# Reading a Nanobody Interface, Substitution by Substitution

The target is an LpdD-like chaperone-like domain-containing protein from Candidatus Methanosuratincola.

Target sequence, possibly one domain of the full protein: MGITASFGKGRYRIFAEAIQAGDGIIVYVGGGERPHIGGFSLSDPPASAVSFSIPLHKDFVVSHQVSEKVSRATGKRCLAVSGIHVENATKEEISMLVNNALACTDILIELMREAGLSSTASTSPTS

Starting binder, a nanobody numbered sequentially from its first residue: QVQLVESGGGPVEAGGSLRLSCAASGRTSSISNTAWFRQAPGKEREFLSVLTRRGLLLSIADSVKGRFTMSRDPAKITVYLQMNGLKPEDTAVYYCAAAHPLFYSEDYRESWFDDWGQGTQVTVSS

Folding the sequences together gives this model.
Amino acid sequence: MGITASFGKGRYRIFAEAIQAGDGIIVYVGGGERPHIGGFSLSDPPASAVSFSIPLHKDFVVSHQVSEKVSRATGKRCLAVSGIHVENATKEEISMLVNNALACTDILIELMREAGLSSTASTSPTS
Amino acid sequence: QVQLVESGGGPVEAGGSLRLSCAASGRTSSISNTAWFRQAPGKEREFLSVLTRRGLLLSIADSVKGRFTMSRDPAKITVYLQMNGLKPEDTAVYYCAAAHPLFYSEDYRESWFDDWGQGTQVTVSS
């Protein structure tokens, strides 16, 4: 079973799940009113992420950032899939959804460290 | 098959303090989240706080933030709830609960926790 996080309320709620896939990580980040598969990105350190999106969706922007954050934090290849939708979302609402998705991602990273998944560095080293 | 036993409840005067303990036994290595809930007479169970296995605080309810502190024994088999500045409205049965999946949420629900203690009564007199 994967590690999960949610952040945000109502139509701005984002759900995320991280699954260990051998030496790599798969992350789904979805939510809003209609979770789906809108795009994906693959990060494989040290290479930059490669992204794909369904036309007219901006999900690859989120999945790009998610895959890079997770890959950097874990040192592992990360496939991030995103599907966040709010009907007729304003620019401000889109920004809120993206921020919630990144908050979920930061939480997942912390939980992955708690679960003993490998990491290159901790933000609070002591000696 | 995890057994949880709460202790440390009892009567206390308003403004006072109590420290609750939750001792876990059985398959404790399978626990990822440990939480405190409480249930006042005639009310639904209320989420208070949740820690991870290593003692990372994931959440604490606004109603008790600043007064209650959740912590874990370094041996990681006992968790505590330090309750300061107690008020009559804190009167309740306090429950320890454990969940196997590691998860974060802004709204923790009792249905996400599989193992529960019997509860310990806290009674705060005015």

The structures here are predicted, and every label of better or worse binding comes from how those predicted interfaces rate, not from a measurement.

## CDR2 and CDR3 around L111 and E114

The first design makes two substitutions in the starting binder: L to I at position 58 and L to I at position 102. Applied to this binder, the pair is predicted to be detrimental to binding the target. L58, in the CDR2 loop, only grazes the target's L111. L102, in the CDR3 loop, does much more: its side chain lies against the target's I3, L111 and E114, while its backbone hydrogen-bonds with the backbone of T4. The model does not place the altered binder reliably, so its new contacts are unknown. I is as greasy as L but branches closer to the backbone, and that change of shape may suit this site less well. The starting binder remains the best design so far.

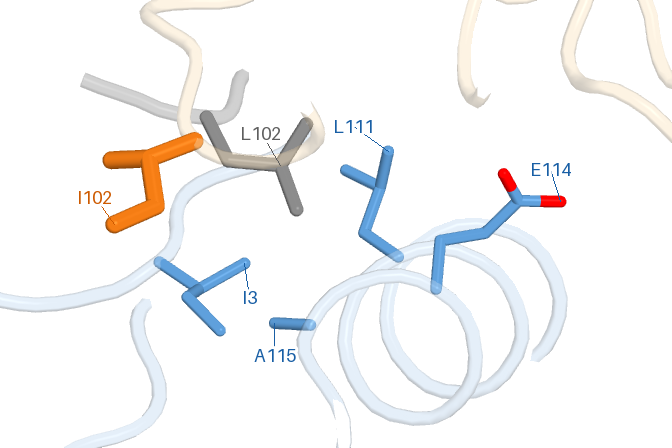
Close-up of L to I at position 102, with the old side chain in gray, the new one in orange and the target's I3, L111, E114 and A115 in blue. Throughout, dashed lines are the polar contacts of just the one model drawn; the text goes by what most predictions agree on, which may be fewer bonds.

The next design returns to the starting binder and carries R to H at position 54 and D to Q at position 107. With these substitutions, the binder is predicted to hold the target less firmly. R54 sits in CDR2, where it packs against the target's E114 and hydrogen-bonds to it through its own backbone. D107, in CDR3, has no steady contact with the target. The variant's pose is again too uncertain to read. One likely factor is charge: R is positive and suits the acidic E114, whereas H is mostly neutral near physiological pH. The share due to position 107 cannot be separated, and neither substitution is kept.

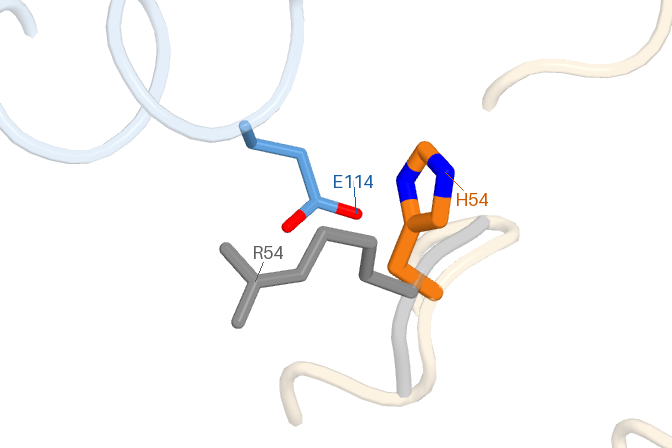
Close-up of R to H at position 54, with the target's E114.

Three substitutions come next, again in the starting binder: L to V at position 56, D to N at position 107 and W to Y at position 112. The model says that together they weaken the interface with the target. The contacts explain little of this. L56, in CDR2, only brushes the target's E110 and E114, and the two CDR3 residues, D107 and W112, have no steady contact at all. With no dependable pose for the variant, the cause stays open. The starting binder is still the one to build on.

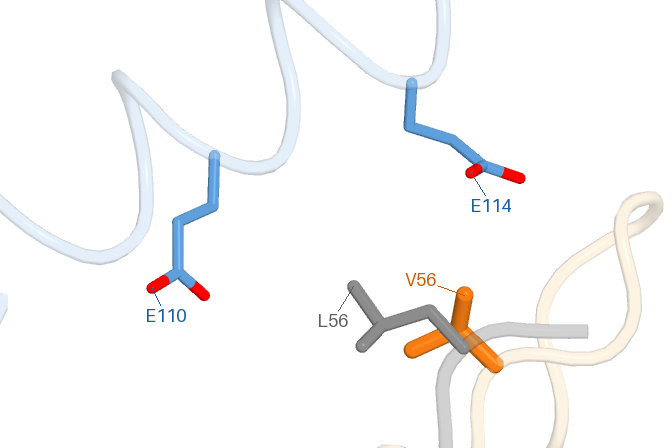
Close-up of L to V at position 56, with the target's E110 and E114.

## The CDR3 stretch from 102 to 106

A single substitution follows in the starting binder: F to Q at position 103. Should it be made, recognition of the target is expected to deteriorate. F103 makes only light contact with the target's T4 and L111, so a small effect might have seemed likely. Because nothing else changes, the predicted loss belongs to this position. Q is polar and lacks the aromatic ring, which probably makes it a poorer neighbor for the greasy L111, although the variant's own contacts cannot be read with confidence. F103 stays.

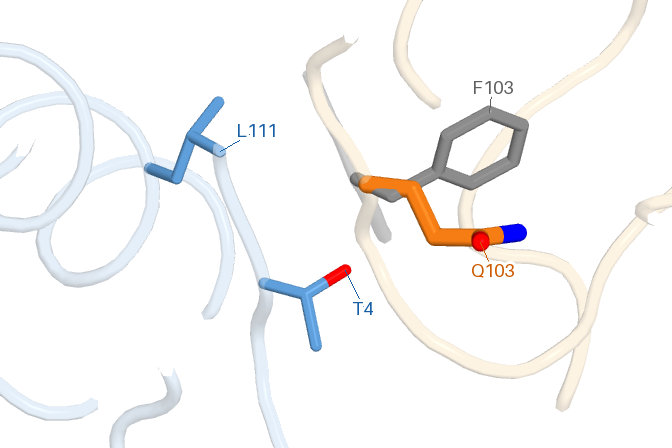
Close-up of F to Q at position 103, with the target's T4 and L111.

Another design changes three nearby CDR3 residues of the starting binder: L to T at position 102, S to V at position 105 and E to D at position 106. Applied to this binder, the trio is predicted to be detrimental to binding the target. All three positions have work to do. L102 covers I3, L111 and E114 of the target and pairs with T4 through its backbone. S105 hydrogen-bonds to the target's S6. E106 packs against F7, and its side chain hydrogen-bonds to the backbone of G8. No trustworthy pose shows what replaces these contacts. A plausible contributor is the smaller, more polar T, which offers less greasy surface than L, but the three effects cannot be told apart. The starting binder is retained.

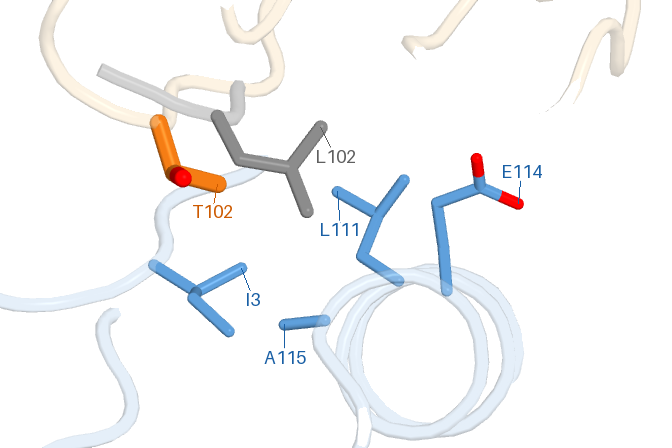
Close-up of L to T at position 102, laid onto the earlier design's pose, with the target's I3, L111, E114 and A115.

## Positions 104 and 105 beside strand residues T4 to S6

The next design puts Y to K at position 104 and D to E at position 107 into the starting binder. With this pair, the binder is predicted to hold the target less firmly. Y104 is a central CDR3 residue: its backbone hydrogen-bonds with the backbones of the target's T4 and S6, and its side chain packs on A5 and I107. D107 still has no steady contact. K brings a positive charge and no ring, which seems a poor match for the nonpolar A5 and I107. The variant's pose is unclear, and the second substitution shares in the result. Nothing is carried forward.

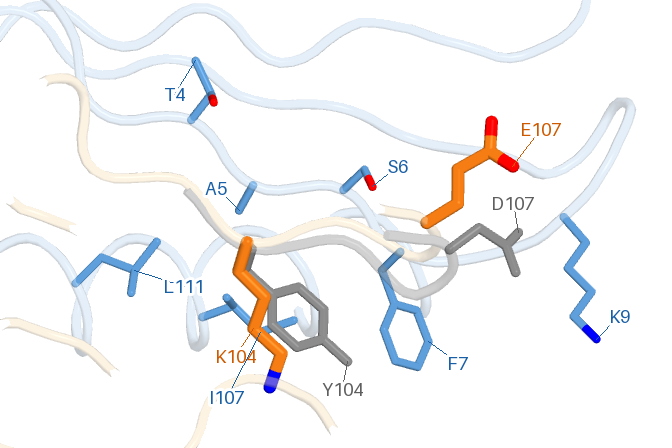
Close-up of Y to K at position 104 and D to E at position 107, with the target's T4, A5, S6, F7, K9, I107 and L111.

Y to K at position 104 appears again, now with R to K at position 53 and G to N at position 55 in CDR2. The model says this set, too, weakens the interface with the target. In the starting binder, R53 and G55 each touch the target's E114 only lightly, while Y104 makes the strand and helix contacts already described. Losing the aromatic ring at 104 may again matter, but the design does not isolate it, and the model gives no firm picture of the new contacts. The starting binder continues as the best design so far.

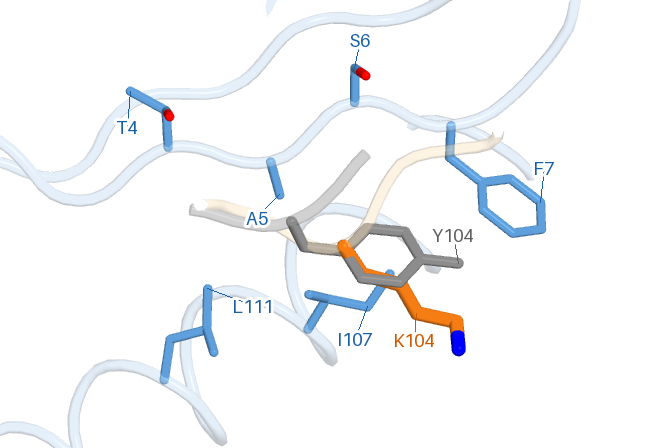
Close-up of Y to K at position 104, laid onto the earlier design's pose, with the target's T4, A5, S6, F7, I107 and L111.

Two CDR3 substitutions come next: P to K at position 101 and S to R at position 105. Should they be made, recognition of the target is expected to improve. Position 101 has no steady contact before or after the change. At 105, the hydrogen bond to the target's S6 gives way to one with T4. R is longer than S and has more hydrogen-bonding groups, which may help it serve this polar edge, though K101 could also contribute in a way the contacts do not show. Both substitutions are carried forward, and this is the new best design so far.

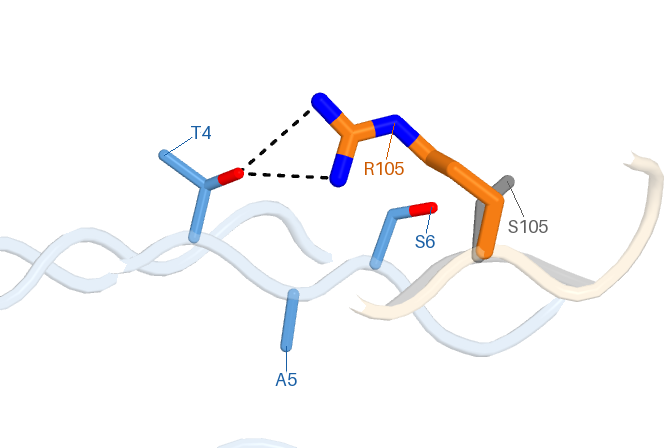
Close-up of S to R at position 105, with the target's T4, A5 and S6.

## The acidic pair and position 102

Building on K101 and R105, the next design adds L to K at position 56, A to S at position 99 and F to Q at position 103. Applied to this binder, the three are predicted to be detrimental to binding the target. Some local contacts actually grow. K56 packs on the target's E110 and E114 and forms a salt bridge with E110, and Q103 packs on T4. Position 99 touches nothing steadily in either form. Elsewhere, R54 loses its backbone hydrogen bond to E114, and L102 no longer packs on that residue. The new charge pairing probably does not make up for what is lost around it. The three substitutions are dropped.

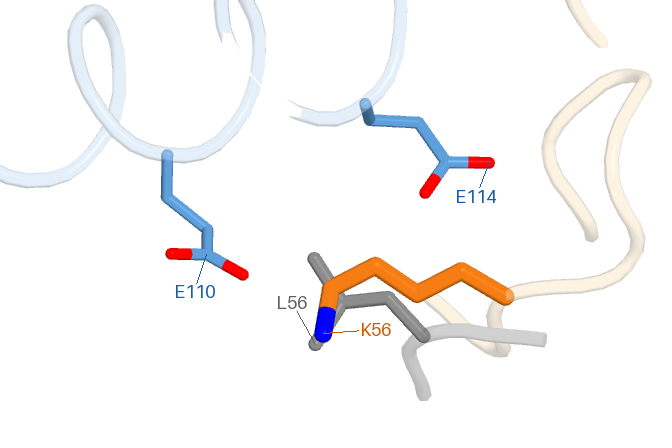
Close-up of L to K at position 56, with the target's E110 and E114.

One substitution is now tested alone on the best design so far: L to W at position 102. With it, the binder is predicted to hold the target more firmly. In this design, L102 packs on the target's L111 and E114 and pairs with T4 through its backbone. W102 keeps the T4 pairing and packs on I3, E114 and A115. Nearby, L56 now packs on E114, and L58 takes up packing on L111. The larger aromatic side chain probably covers more of the target's surface. As the only change, W102 earns the credit, and it is carried forward.

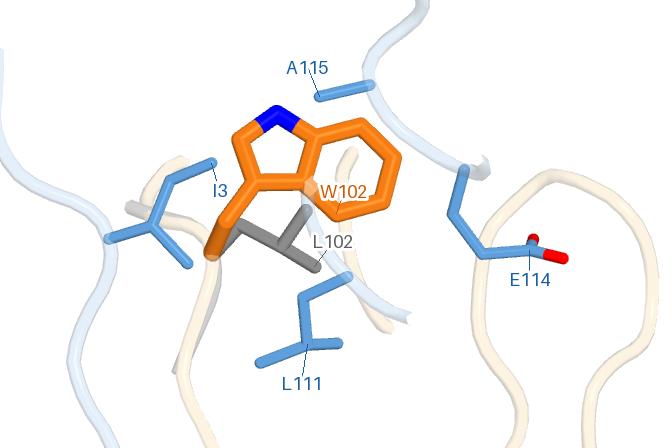
Close-up of L to W at position 102, with the target's I3, L111, E114 and A115.

## Positions 58, 103 and 105 around the new W102

The next design combines L to I at position 56, L to N at position 58 and R to Y at position 105. The model says that they greatly weaken the interface with the target. Y105 keeps a hydrogen bond to the target's T4 and adds packing on T4, A5 and S6. I56 packs on E110 instead of E114. N58, however, loses all steady contact, including L58's packing on L111. Some neighbors gain: R53 bonds to E114 through its backbone, and L57 and Y104 pack on L111. Others lose: T52 leaves E114, and Y104 leaves A5. A polar N facing greasy L111 is a likely weak point, but the three changes are not separated. The design with W102 is kept.

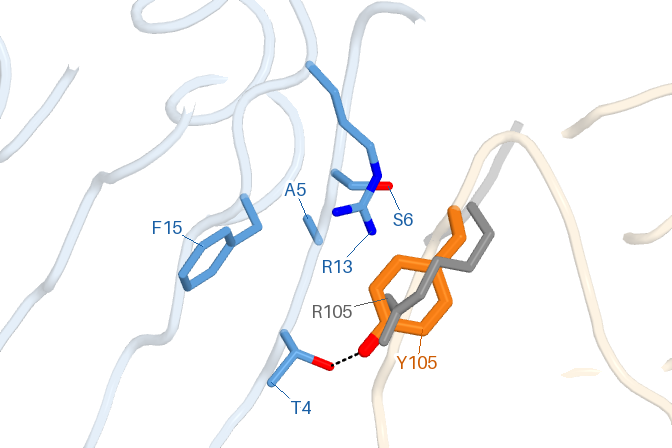
Close-up of R to Y at position 105, with the target's T4, A5, S6, R13 and F15.

F to Q at position 103 now returns by itself, in the improved background. Should it be made, recognition of the target is expected to deteriorate. Q103 makes the same light contacts with the target's T4 and L111 as F103 did. The visible losses lie elsewhere: L58 no longer packs on L111, and R105 gives up its hydrogen bond to T4. The ring of F may help keep these neighbors in place, which a polar, non-aromatic Q would do less well. F103 stays.

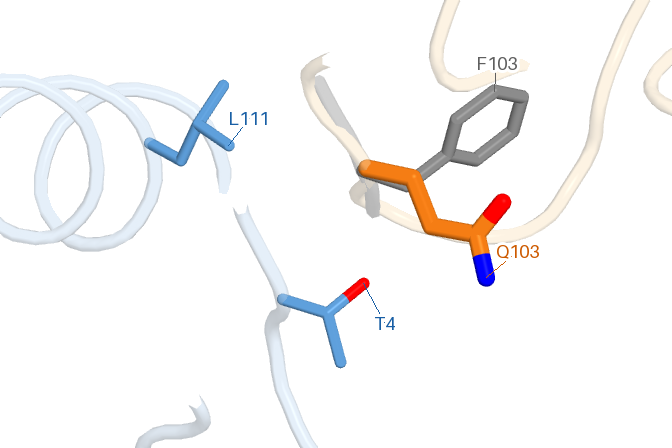
Close-up of F to Q at position 103 in the later background, with the target's T4 and L111.

Position 103 is then changed from F to W, together with G to D at position 55. Applied to this binder, the pair is predicted to be severely detrimental to binding the target. G55 lies lightly against the target's E114, and F103 against T4 and L111. The altered binder has no dependable pose. D places a negative charge near the negative E114, so repulsion is a reasonable suspicion, but the contribution of W103 remains unknown. Both substitutions are set aside.

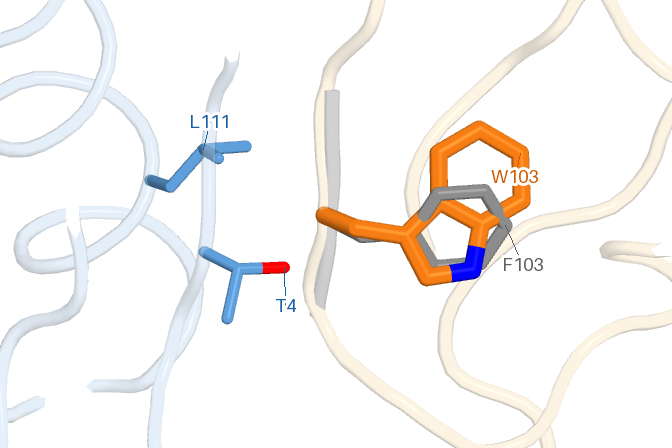
Close-up of F to W at position 103, with the target's T4 and L111.

The next design changes only position 58, from L to Y. With it, the binder is predicted to hold the target far less firmly. L58 packs on the target's L111; Y58 has no steady contact. G55 and L56 gain backbone hydrogen bonds to E114, and L57 packs on E110. Against this, Y104 loses its packing on A5, R105 its hydrogen bond to T4, and E106 its bond to the backbone of G8. The bulkier, partly polar Y probably fits poorly beside L111. L58 is retained.

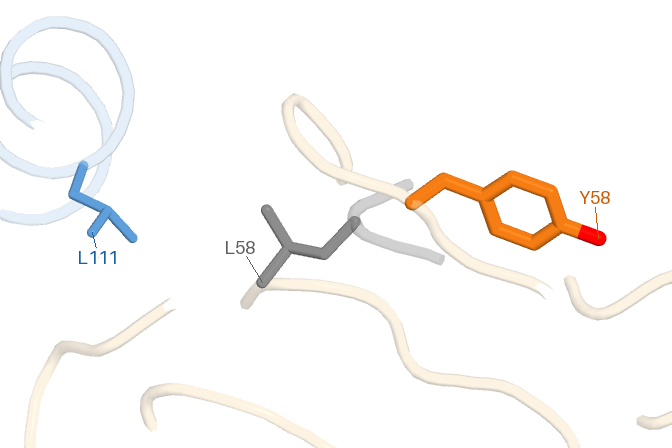
Close-up of L to Y at position 58, with the target's L111.

## CDR1 and position 102

Three substitutions are made together in the design with W102: N to L at position 33, T to S at position 34 and W back to L at position 102. The model says they strengthen the interface with the target. The two CDR1 positions, 33 and 34, have no steady contact before or after. L102 now packs on the target's I3 and L111 and keeps its backbone pairing with T4, while the packing on E114 and A115 is lost. F103 gains packing on T4, but R105 comes close to the target's R13, which has the same charge. The contacts do not show which change brings the gain, or whether L102 would do as well without the CDR1 pair. All three are carried forward.

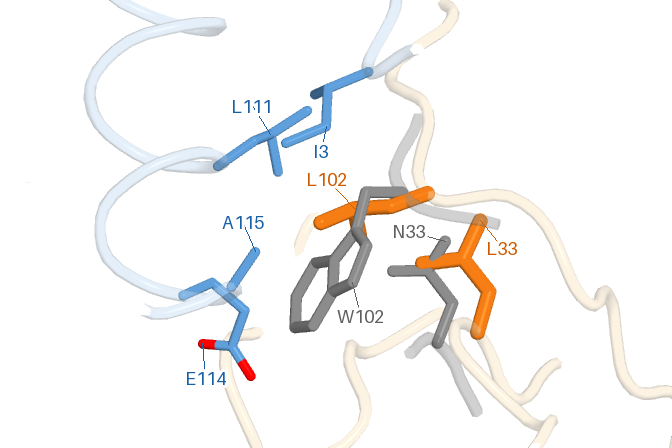
Close-up of W to L at position 102 and N to L at position 33, with the target's I3, L111, E114 and A115.

## The finished binder

The last design is the overall best, and its predicted binding is far better than that of the starting binder. It differs by L33, S34, K101 and R105; position 102 has gone from L to W and back. Its predicted interface carries only moderate confidence.

Final binder sequence: QVQLVESGGGPVEAGGSLRLSCAASGRTSSISLSAWFRQAPGKEREFLSVLTRRGLLLSIADSVKGRFTMSRDPAKITVYLQMNGLKPEDTAVYYCAAAHKLFYREDYRESWFDDWGQGTQVTVSS

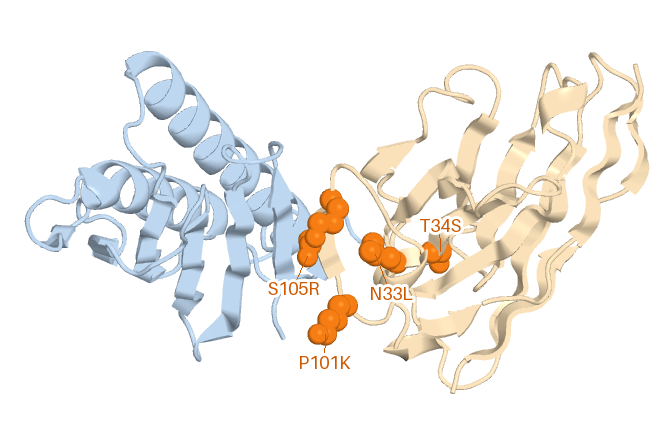
The whole final complex, with the target in pale blue, the binder in pale orange and the side chains that differ from the start shown as orange spheres.

## What this target wants from a binder

The predictions favor a CDR3 that runs along the target's T4 to S6, with greasy and aromatic side chains beside it. Position 102 wants a large hydrophobic residue. W beats L when tested alone, yet L returns in the best design alongside the CDR1 changes, so the choice depends on context. I and T appear only in weaker combinations. Position 103 favors F: Q alone is predicted to be worse in two backgrounds. Y104 is best kept, since both designs with K there do worse, though never with K as the only change.

At position 105, R is favored over the original S, with the credit shared with K101. V and Y occur only in losing combinations. E106 reaches F7 and G8, and its one replacement, D, also falls in a losing set.

In CDR2, L58 should stay greasy to meet L111. Y alone is strongly unfavorable, and I and N fare poorly in combination. T52 and R54 serve the acidic E114. L56 is also best left alone, because V, K and I all belong to weaker designs, even though K gains a salt bridge.

The main things to avoid are polar or badly shaped side chains facing L111 and, more tentatively, added negative charge near E114. A new local contact is not enough if neighboring contacts slip away. Residues without steady contact still deserve care: every design that changes D107 is predicted to be worse, while the CDR1 changes accompany a gain, and the contacts explain neither.